The target is a RidA family protein from Chitinophagaceae. The site is a largely helical surface, where a patch of hydrophobic side chains lies among lysines, glutamates and small polar residues.

Target sequence: MKRQFIVLVFSLLFSSCATKLNSVLNKQFIHVGSGYSKAVTVIANNVKTIYIAGLTGDGDDLETQTKSVFVNIKMELEAAGATLKDVVKMNTYIVNYQPGNIEIFRRVRKEILGETNMPASTVVGVQALAVANKIIEIEAVAVIQINKKN

The binder is a nanobody (VHH), starting from this sequence: QVQLQESGGGLVMTGGSLRLSCAVSGRTRLIFLMAWFRQAPGKEREFVSGMHLFRDDTYSADSVKDRFTISRDKTKNTVYLQMNSLKPEDTAVYYCAASKSLKAETLYRPEDYDYWGQGTQVTVSS

Predicted complex (target, then binder):
């Protein structure tokens, strides 16, 4: 009776802990398309991590396409419950990178994100993107705290 | 293109309040600055309050910064100007404007705005 009671209580505690540990990872797939989602969120330990797919934009030149990409990223972040201020990492891919390209990109990024708390950033040149007539692609990661469950 | 439709103007007593609205429609994806300007008779159009739509930063002229507040409702695609503690010198035609520029330092200049509303009259009586 005493051993069975201890085992039952211990089993309940383990079940509760195991359930929380096993169920802490919650995934949501946003704007699912052919072969990918535009955003995927992962919730663990009251933190939502938001992975934004590499996005392109419309326009005739680098400046206009860069503005358009940021509009598209902002839309996906909002659908995931976040804003551009929540972005912690960006990777930027520019077709046929030239020194002047970085100045155009940096100017647009500064006007969009401001000057403080800038995300971790990589900007590289590539031979091509998967879609013709696109000259810039940006992927991003954002992180926010979930207000519930504490 | 982009259409701006103002409302909420009218006649109000000194010390009163009004809220102006600017409904924004059309191809708005690349509109990054919005502002309110005003023009009193015999004066040049002057900046009142503005907003950077990516950062949601707001800016107001010194003469109104303690009394006027710009805001927006993204779901209605509408920008507001809340005007409190109105004075006779606030009497003017108020214009809503939108710009494709990203540069916040250009927010104050009427010539940097691409689209304008028709204006709404605000009259503050003694």
């Amino acid at each position: 009776m005493k051993r069975q009671f201890i085992v039952l209580v211990f089993s309940l505690l383990f079940s509760s802990c195991a359930t929380k540990l096993n169920s802490v990872l919650n995934k949501q797939f946003i704007h699912v398309g052919s072969g990918y989602s535009k955003a995927v969120t992962v919730i663990a330990n009251n933190v939502k991590t938001i992975y934004i797919a590499g996005l392109t934009g419309d326009g005739d030149d680098l400046e206009t396409q860069t503005k358009s990409v940021f509009v598209n990223i902002k839309m996906e972040l909002e659908a995931a419950g976040a804003t551009l201020k929540d972005v912690v990492k960006m990777n930027t891919y520019i077709v046929n990178y030239q020194p002047g390209n970085i100045e155009i990109f940096r100017r647009v990024r500064k006007e969009i994100l401001g000057e403080t708390n800038m995300p971790a950033s990589t900007v590289v040149g590539v031979q091509a993107l998967a879609v013709a007539n696109k000259i810039i692609e940006i992927e991003a990661v954002a992180v926010i705290q979930i207000n519930k469950k504490n | 293109q982009v259409q701006l439709q103002e409302s909420g103007g009218g006649l109000v007593m000194t010390g009163g309040s009004l809220r102006l609205s600017c409904a924004v429609s059309g191809r708005t994806r690349l509109i990054f600055l919005m502002a309110w300007f005003r023009q009193a008779p015999g004066k040049e159009r002057e900046f009142v309050s503005g907003m950077h739509l990516f950062r949601d930063d707001t800016y107001s002229a010194d003469s109104v910064k303690d009394r006027f507040t710009i805001s927006r409702d993204k779901t209605k695609n509408t920008v507001y100007l809340q005007m409190n503690s109105l004075k006779p010198e606030d009497t003017a035609v108020y214009y809503c404007a939108a710009s494709k520029s990203l540069k916040a330092e250009t927010l104050y200049r009427p010539e940097d705005y691409d689209y304008w509303g028709q204006g709404t009259q605000v009259t503050v009586s003694s």

All structures here are predictions, and every outcome is computed from the modelled interface rather than measured. Residues are numbered sequentially along each chain, not by an antibody scheme.

In the starting model, CDR1 lies along the target helix bearing Lys67, Ser68, Val71 and Asn72. CDR2 reaches from that helix to target Glu111 and Ile112, which CDR3 also meets. Each mutant is made from, and compared with, the reference, meaning the best design so far.

The first mutant changes Arg29 to Tyr in CDR1 and Phe54 to Met in CDR2. Arg29 hydrogen-bonds to target Ser68 and Asn72, while Phe54 rests against target Phe70, Val71, Lys74 and Ile112. Predicted affinity rises, and both changes enter the reference. Tyr29 loses the hydrogen bonds and only grazes Val71, whereas Met54 covers the same patch as the phenylalanine. A flexible methionine may fit that surface better than a rigid ring, though the two changes cannot be judged separately.

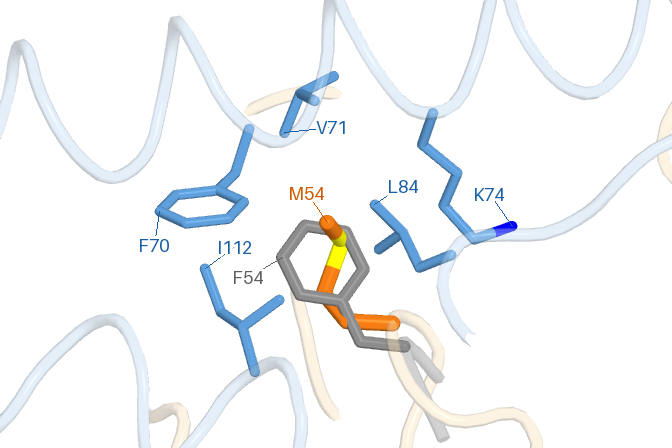
Phe54 to Met beside target Phe70, Val71, Lys74, Leu84 and Ile112, with the old side chain gray, the new one orange and target residues blue. Dashes in these pictures mark polar contacts in a single prediction; the text goes by what most predictions agree on, which may be fewer bonds.

Next, Asp57 in CDR2, which forms a salt bridge with target Lys85, changes to Glu. This mutant is predicted to bind much more tightly and becomes the reference. Glu57 keeps the bridge. Elsewhere, binder Tyr29 now contacts and hydrogen-bonds to target Ser68, and binder Leu30 settles against target Lys67. Binder Arg55 leaves target Ile112, and framework Arg72 is no longer near the like charge of target Lys74. The extra methylene plausibly preserves the bridge while letting the nanobody sit more comfortably.

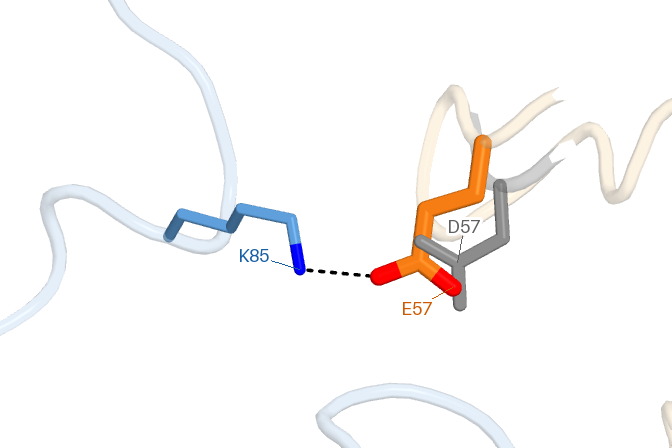
Asp57 to Glu, with target Lys85.

In CDR3, Lys103 to Pro replaces a side chain that lies against target Glu111. Predicted affinity falls sharply. Pro103 has no lasting contact with the target. Although binder Lys100 gains a backbone hydrogen bond to target Lys67, the binder loses the Tyr29 hydrogen bond, the Leu30 contact and a salt bridge from its Arg55 to Glu111. Such scattered losses suggest that proline's constrained backbone reshapes the loop and shifts the whole interface.

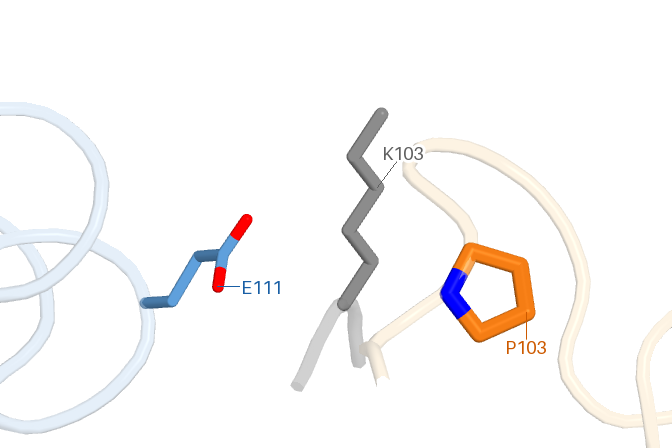
Lys103 to Pro, with target Glu111.

Another mutant pairs Leu30 to Gln in CDR1 with Lys103 to Ser. The old residues touch target Lys67 and Glu111, respectively. It is predicted to bind more weakly. Gln30 finds no consistent partner, Ser103 hardly reaches Glu111, and binder Tyr29 comes away from target Ser68. Binder Glu105 moves clear of the like charge on Glu111, without rescuing the result. Lysine and glutamate have nonpolar stems, and either change may remove useful cover from them.

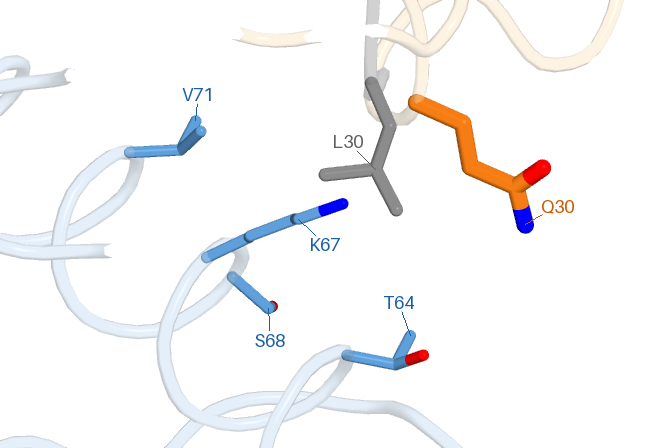
Leu30 to Gln, near target Thr64, Lys67, Ser68 and Val71.

Phe32 to Leu in CDR1 comes together with Arg55 to Ile in CDR2. Phe32 leans on target Lys67 and Val71, and Arg55 holds target Glu111 through a salt bridge and a hydrogen bond to its backbone. Predicted affinity is far lower. The mutant cannot be placed reliably on the target, so its contacts are unknown. Isoleucine cannot supply arginine's polar interactions and leucine offers less surface than phenylalanine, so either could be responsible.

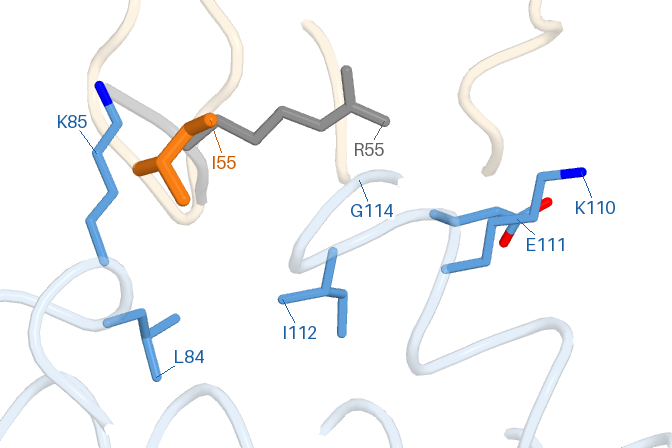
Arg55 to Ile, among target Leu84, Lys85, Lys110, Glu111, Ile112 and Gly114.

Met54 to Asp and Arg55 to Gly alter adjacent CDR2 residues, one on the target's hydrophobic patch and the other bonded to its Glu111. The result is a large fall in predicted affinity, with no dependable model of the complex. Burying a carboxylate against nonpolar side chains is probably costly, and glycine both removes the salt bridge and may loosen the loop.

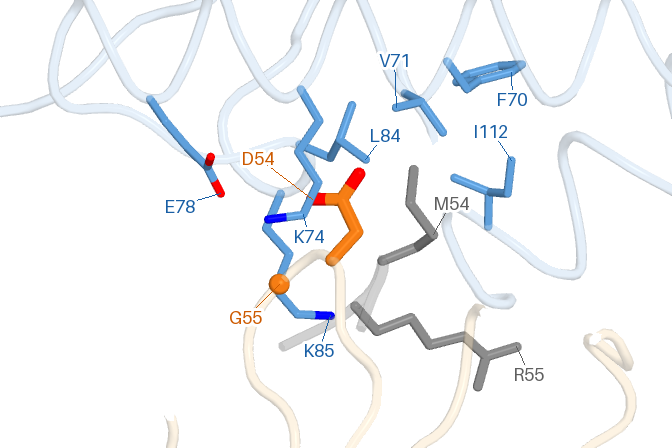
Met54 to Asp and Arg55 to Gly, laid onto the reference pose, with target Phe70, Val71, Lys74, Glu78, Lys85 and Ile112.

The next changes are Leu30 to Ile and, in CDR3, Leu102 to His. Both leucines touch target Lys67, and Leu102 also meets target Glu111 and Ile112. This mutant is predicted to bind far more weakly, and its position on the target is uncertain. A polar imidazole may suit the surface under Leu102 poorly, but the altered branching at position 30 could also contribute.

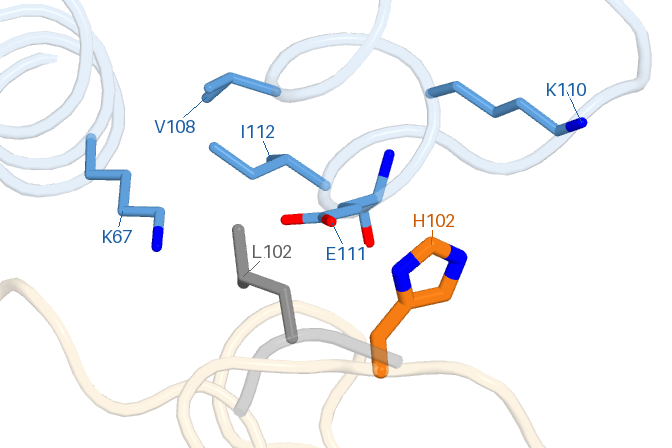
Leu102 to His, with target Lys67, Val108, Lys110, Glu111 and Ile112.

Back in CDR2, Met54 to Leu is combined with Asp56 to Glu. Met54 occupies the hydrophobic patch, while Asp56 forms a salt bridge with target Lys74 close to the like charge of target Glu78. Predicted affinity falls steeply, and no trustworthy binding arrangement emerges. Both changes preserve chemical class, so shape or reach may be at fault. Branched leucine might fit the patch badly, or the longer acid might come too close to Glu78.

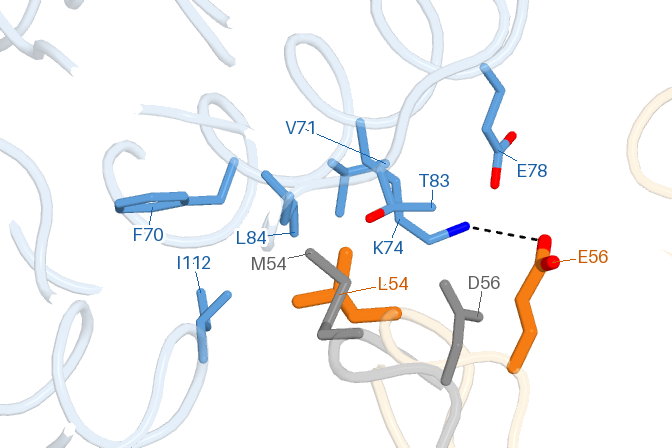
Met54 to Leu and Asp56 to Glu, with target Phe70, Val71, Lys74, Glu78 and Ile112.

Arg55 to His and Asp56 to Thr replace the binder's salt-bridge partners for target Glu111 and Lys74. Here predicted affinity is much lower. His55 only brushes target Glu111 and Ile112, and Thr56 makes no stable contact. Binder His52 loses its hydrogen bond to the Glu111 backbone. CDR1 also shifts, giving up the Tyr29 hydrogen bond and the Leu30 contact as its Arg27 pairs with target Asp60 and Tyr29 meets target Gly59 and Thr64. The charged CDR2 pair seems to help keep the nanobody in register.

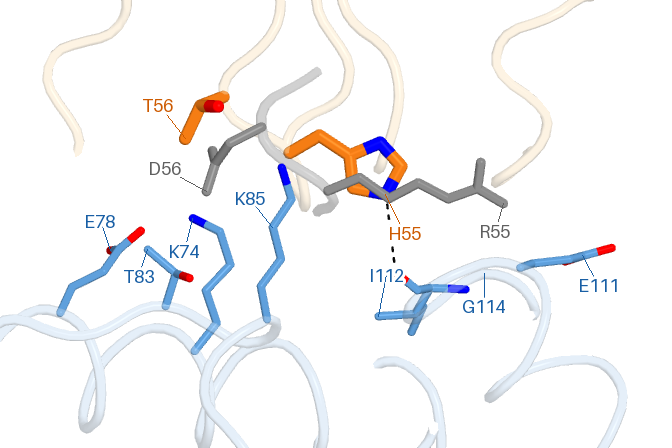
Arg55 to His and Asp56 to Thr, with target Lys74, Glu78, Lys85, Glu111 and Ile112.

The following mutant carries Tyr29 to Arg and, in CDR3, Ala104 to Val. Tyr29 touches and hydrogen-bonds to target Ser68, while Ala104 just skims target Glu111. Predicted affinity is higher, making this the new reference. The restored Arg29 hydrogen-bonds to target Ser68 and Asn72, and Val104 remains marginal to the interface. Arginine's reach to Asn72 is a plausible explanation, although valine could help by influencing the shape of CDR3.

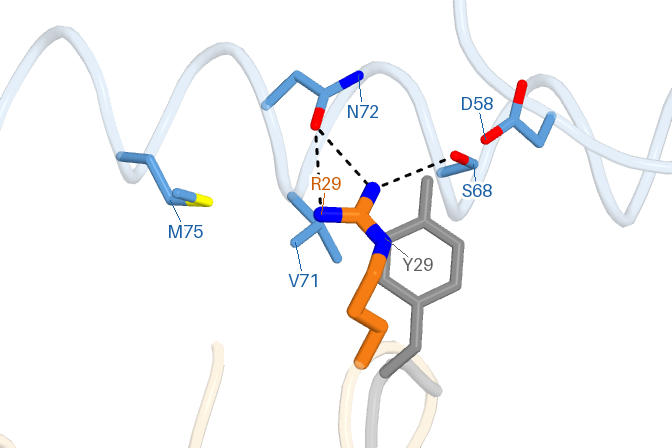
Tyr29 to Arg, with target Asp58, Ser68, Val71, Asn72 and Met75.

Met54 to Glu and Arg55 to Ser are then made together. In this reference Met54 still covers the hydrophobic patch. Arg55 forms a salt bridge with target Glu111, hydrogen-bonds to the backbone of target Lys110 and Glu111, and bonds through its own backbone to target Lys85. Much weaker binding is predicted, and the modelled complex is too uncertain to read. The likely costs are a charge on a nonpolar surface and a serine too short to replace arginine.

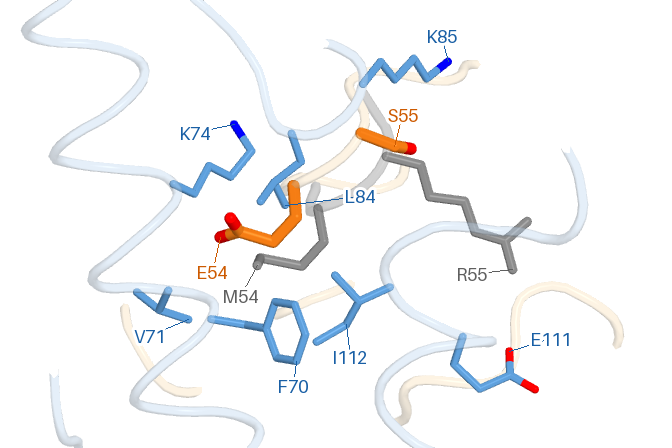
Met54 to Glu and Arg55 to Ser, laid onto the reference pose, with target Phe70, Val71, Lys74, Lys85, Glu111 and Ile112.

Arg29 to Lys, made alone, changes the residue that hydrogen-bonds to target Ser68 and Asn72. Predicted affinity is essentially unchanged, and the reference keeps arginine. Lys29 makes the same bonds and adds contact with target Val71, suggesting that either long, positively charged donor serves here.

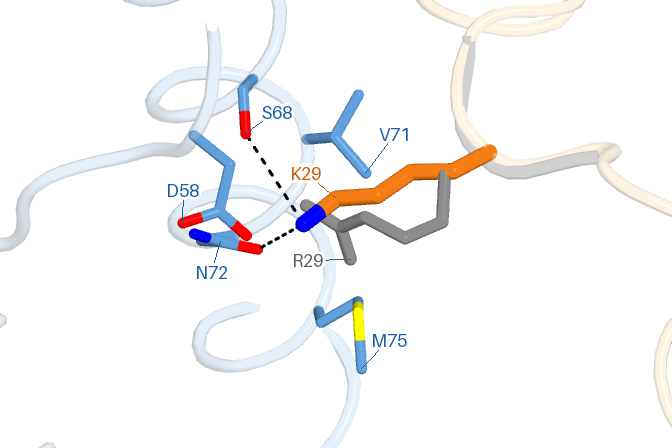
Arg29 to Lys, with target Asp58, Ser68, Val71, Asn72 and Met75.

Arg55 to Lys is paired with Lys100 to Ile in CDR3. Arg55 makes its network around target Glu111, while Lys100 has only a glancing contact with target Lys67. Predicted affinity falls. Lys55 sits loosely by target Lys85, Glu111, Ile112 and Gly114, and Ile100 has no persistent contact. The lost bonds suggest that position 55 needs the geometry of a guanidinium group as well as its charge, though Ile100 may share the blame.

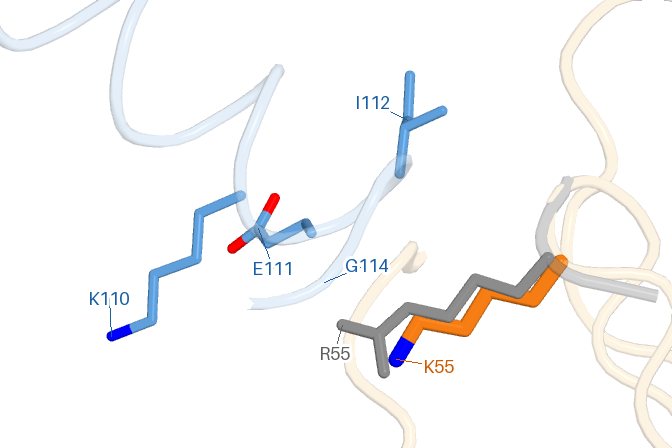
Arg55 to Lys, with target Lys110, Glu111, Ile112 and Gly114.

Arg29 to Ser accompanies Leu53 to Trp in CDR2. Arg29 bonds to target Ser68 and Asn72, and Leu53 scarcely meets target Lys74. The mutant is predicted to bind much more weakly. Ser29 merely grazes target Val71, and Trp53 gains no real contact despite its size. The binder's Leu30 contact and Arg55 salt bridge also disappear. Serine is probably too short to keep the hydrogen bonds, and the bulky indole may disturb CDR2.

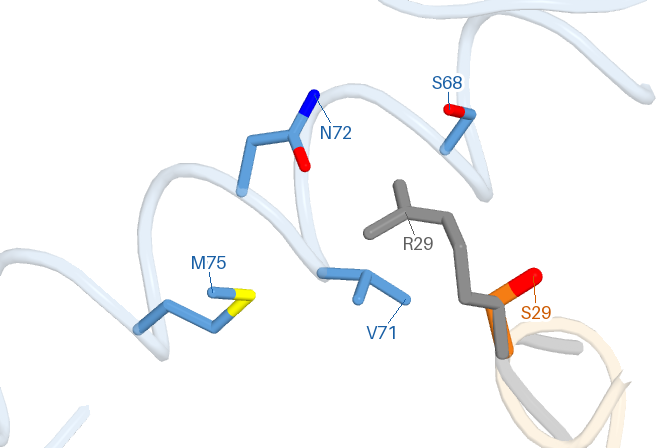
Arg29 to Ser, with target Ser68, Val71, Asn72 and Met75.

Leu30 to Phe is made with Asp114 to Ala in CDR3. Leu30 lies against target Lys67, whereas binder Asp114 has no regular partner on the target. Predicted affinity stays about level, so the reference stands. Phe30 spreads over target Lys67, Ser68 and Val71, but target Glu111 loses its salt bridge with binder Arg55 and its contact with binder Lys103. The gains and losses may cancel.

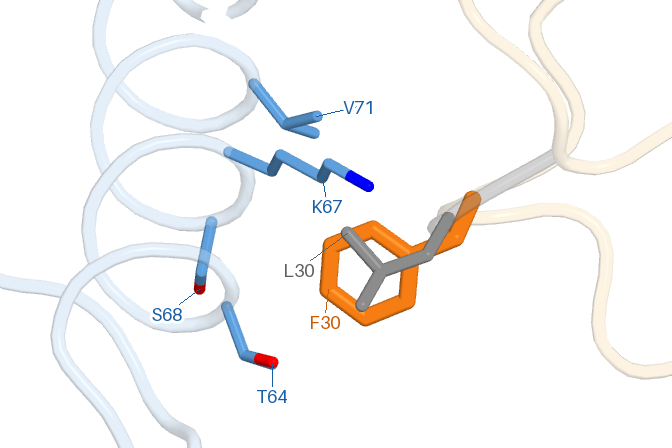
Leu30 to Phe, with target Thr64, Lys67, Ser68 and Val71.

The best design overall carries Phe54 to Met, Asp57 to Glu and Ala104 to Val, with position 29 back at its original arginine. It is predicted to bind far more tightly than the starting nanobody, and its interface is modelled with confidence.

Final sequence: QVQLQESGGGLVMTGGSLRLSCAVSGRTRLIFLMAWFRQAPGKEREFVSGMHLMRDETYSADSVKDRFTISRDKTKNTVYLQMNSLKPEDTAVYYCAASKSLKVETLYRPEDYDYWGQGTQVTVSS

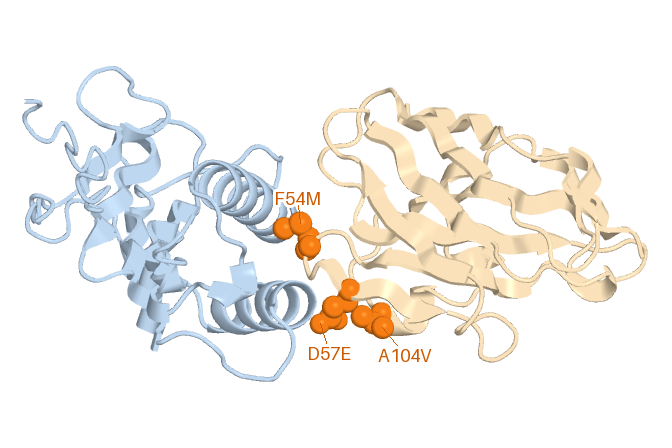
The final complex, with the target pale blue, the binder pale orange and the side chains that differ from the start as orange spheres.

The predictions favor a binder centred on CDR2. Position 54 suits a hydrophobic side chain, apparently best methionine among those tried, against target Phe70, Val71, Lys74 and Ile112. Beside it, binder Arg55, Asp56 and Glu57 complement the charges of target Glu111, Lys74 and Lys85, respectively. Glutamate at 57 is the only gain traced to a single change. Binder His52 adds a hydrogen bond to the Glu111 backbone, and the nanobody's own framework Lys74 pairs with target Glu78.

Around that core, the models favor Arg or Lys at binder position 29 for target Ser68 and Asn72. They also favor nonpolar cover for target Lys67 and its surroundings, supplied by Leu or Phe at 30, Phe32 and Leu102, with Lys103 lying along target Glu111. They argue directly against proline at 103. On the evidence of paired changes, they also discourage acids at 54, any of the tested replacements for Arg55, serine at 29 and polar residues at 30 or 102. Even conservative changes at 54 and 56, made together, come with a large loss of predicted affinity.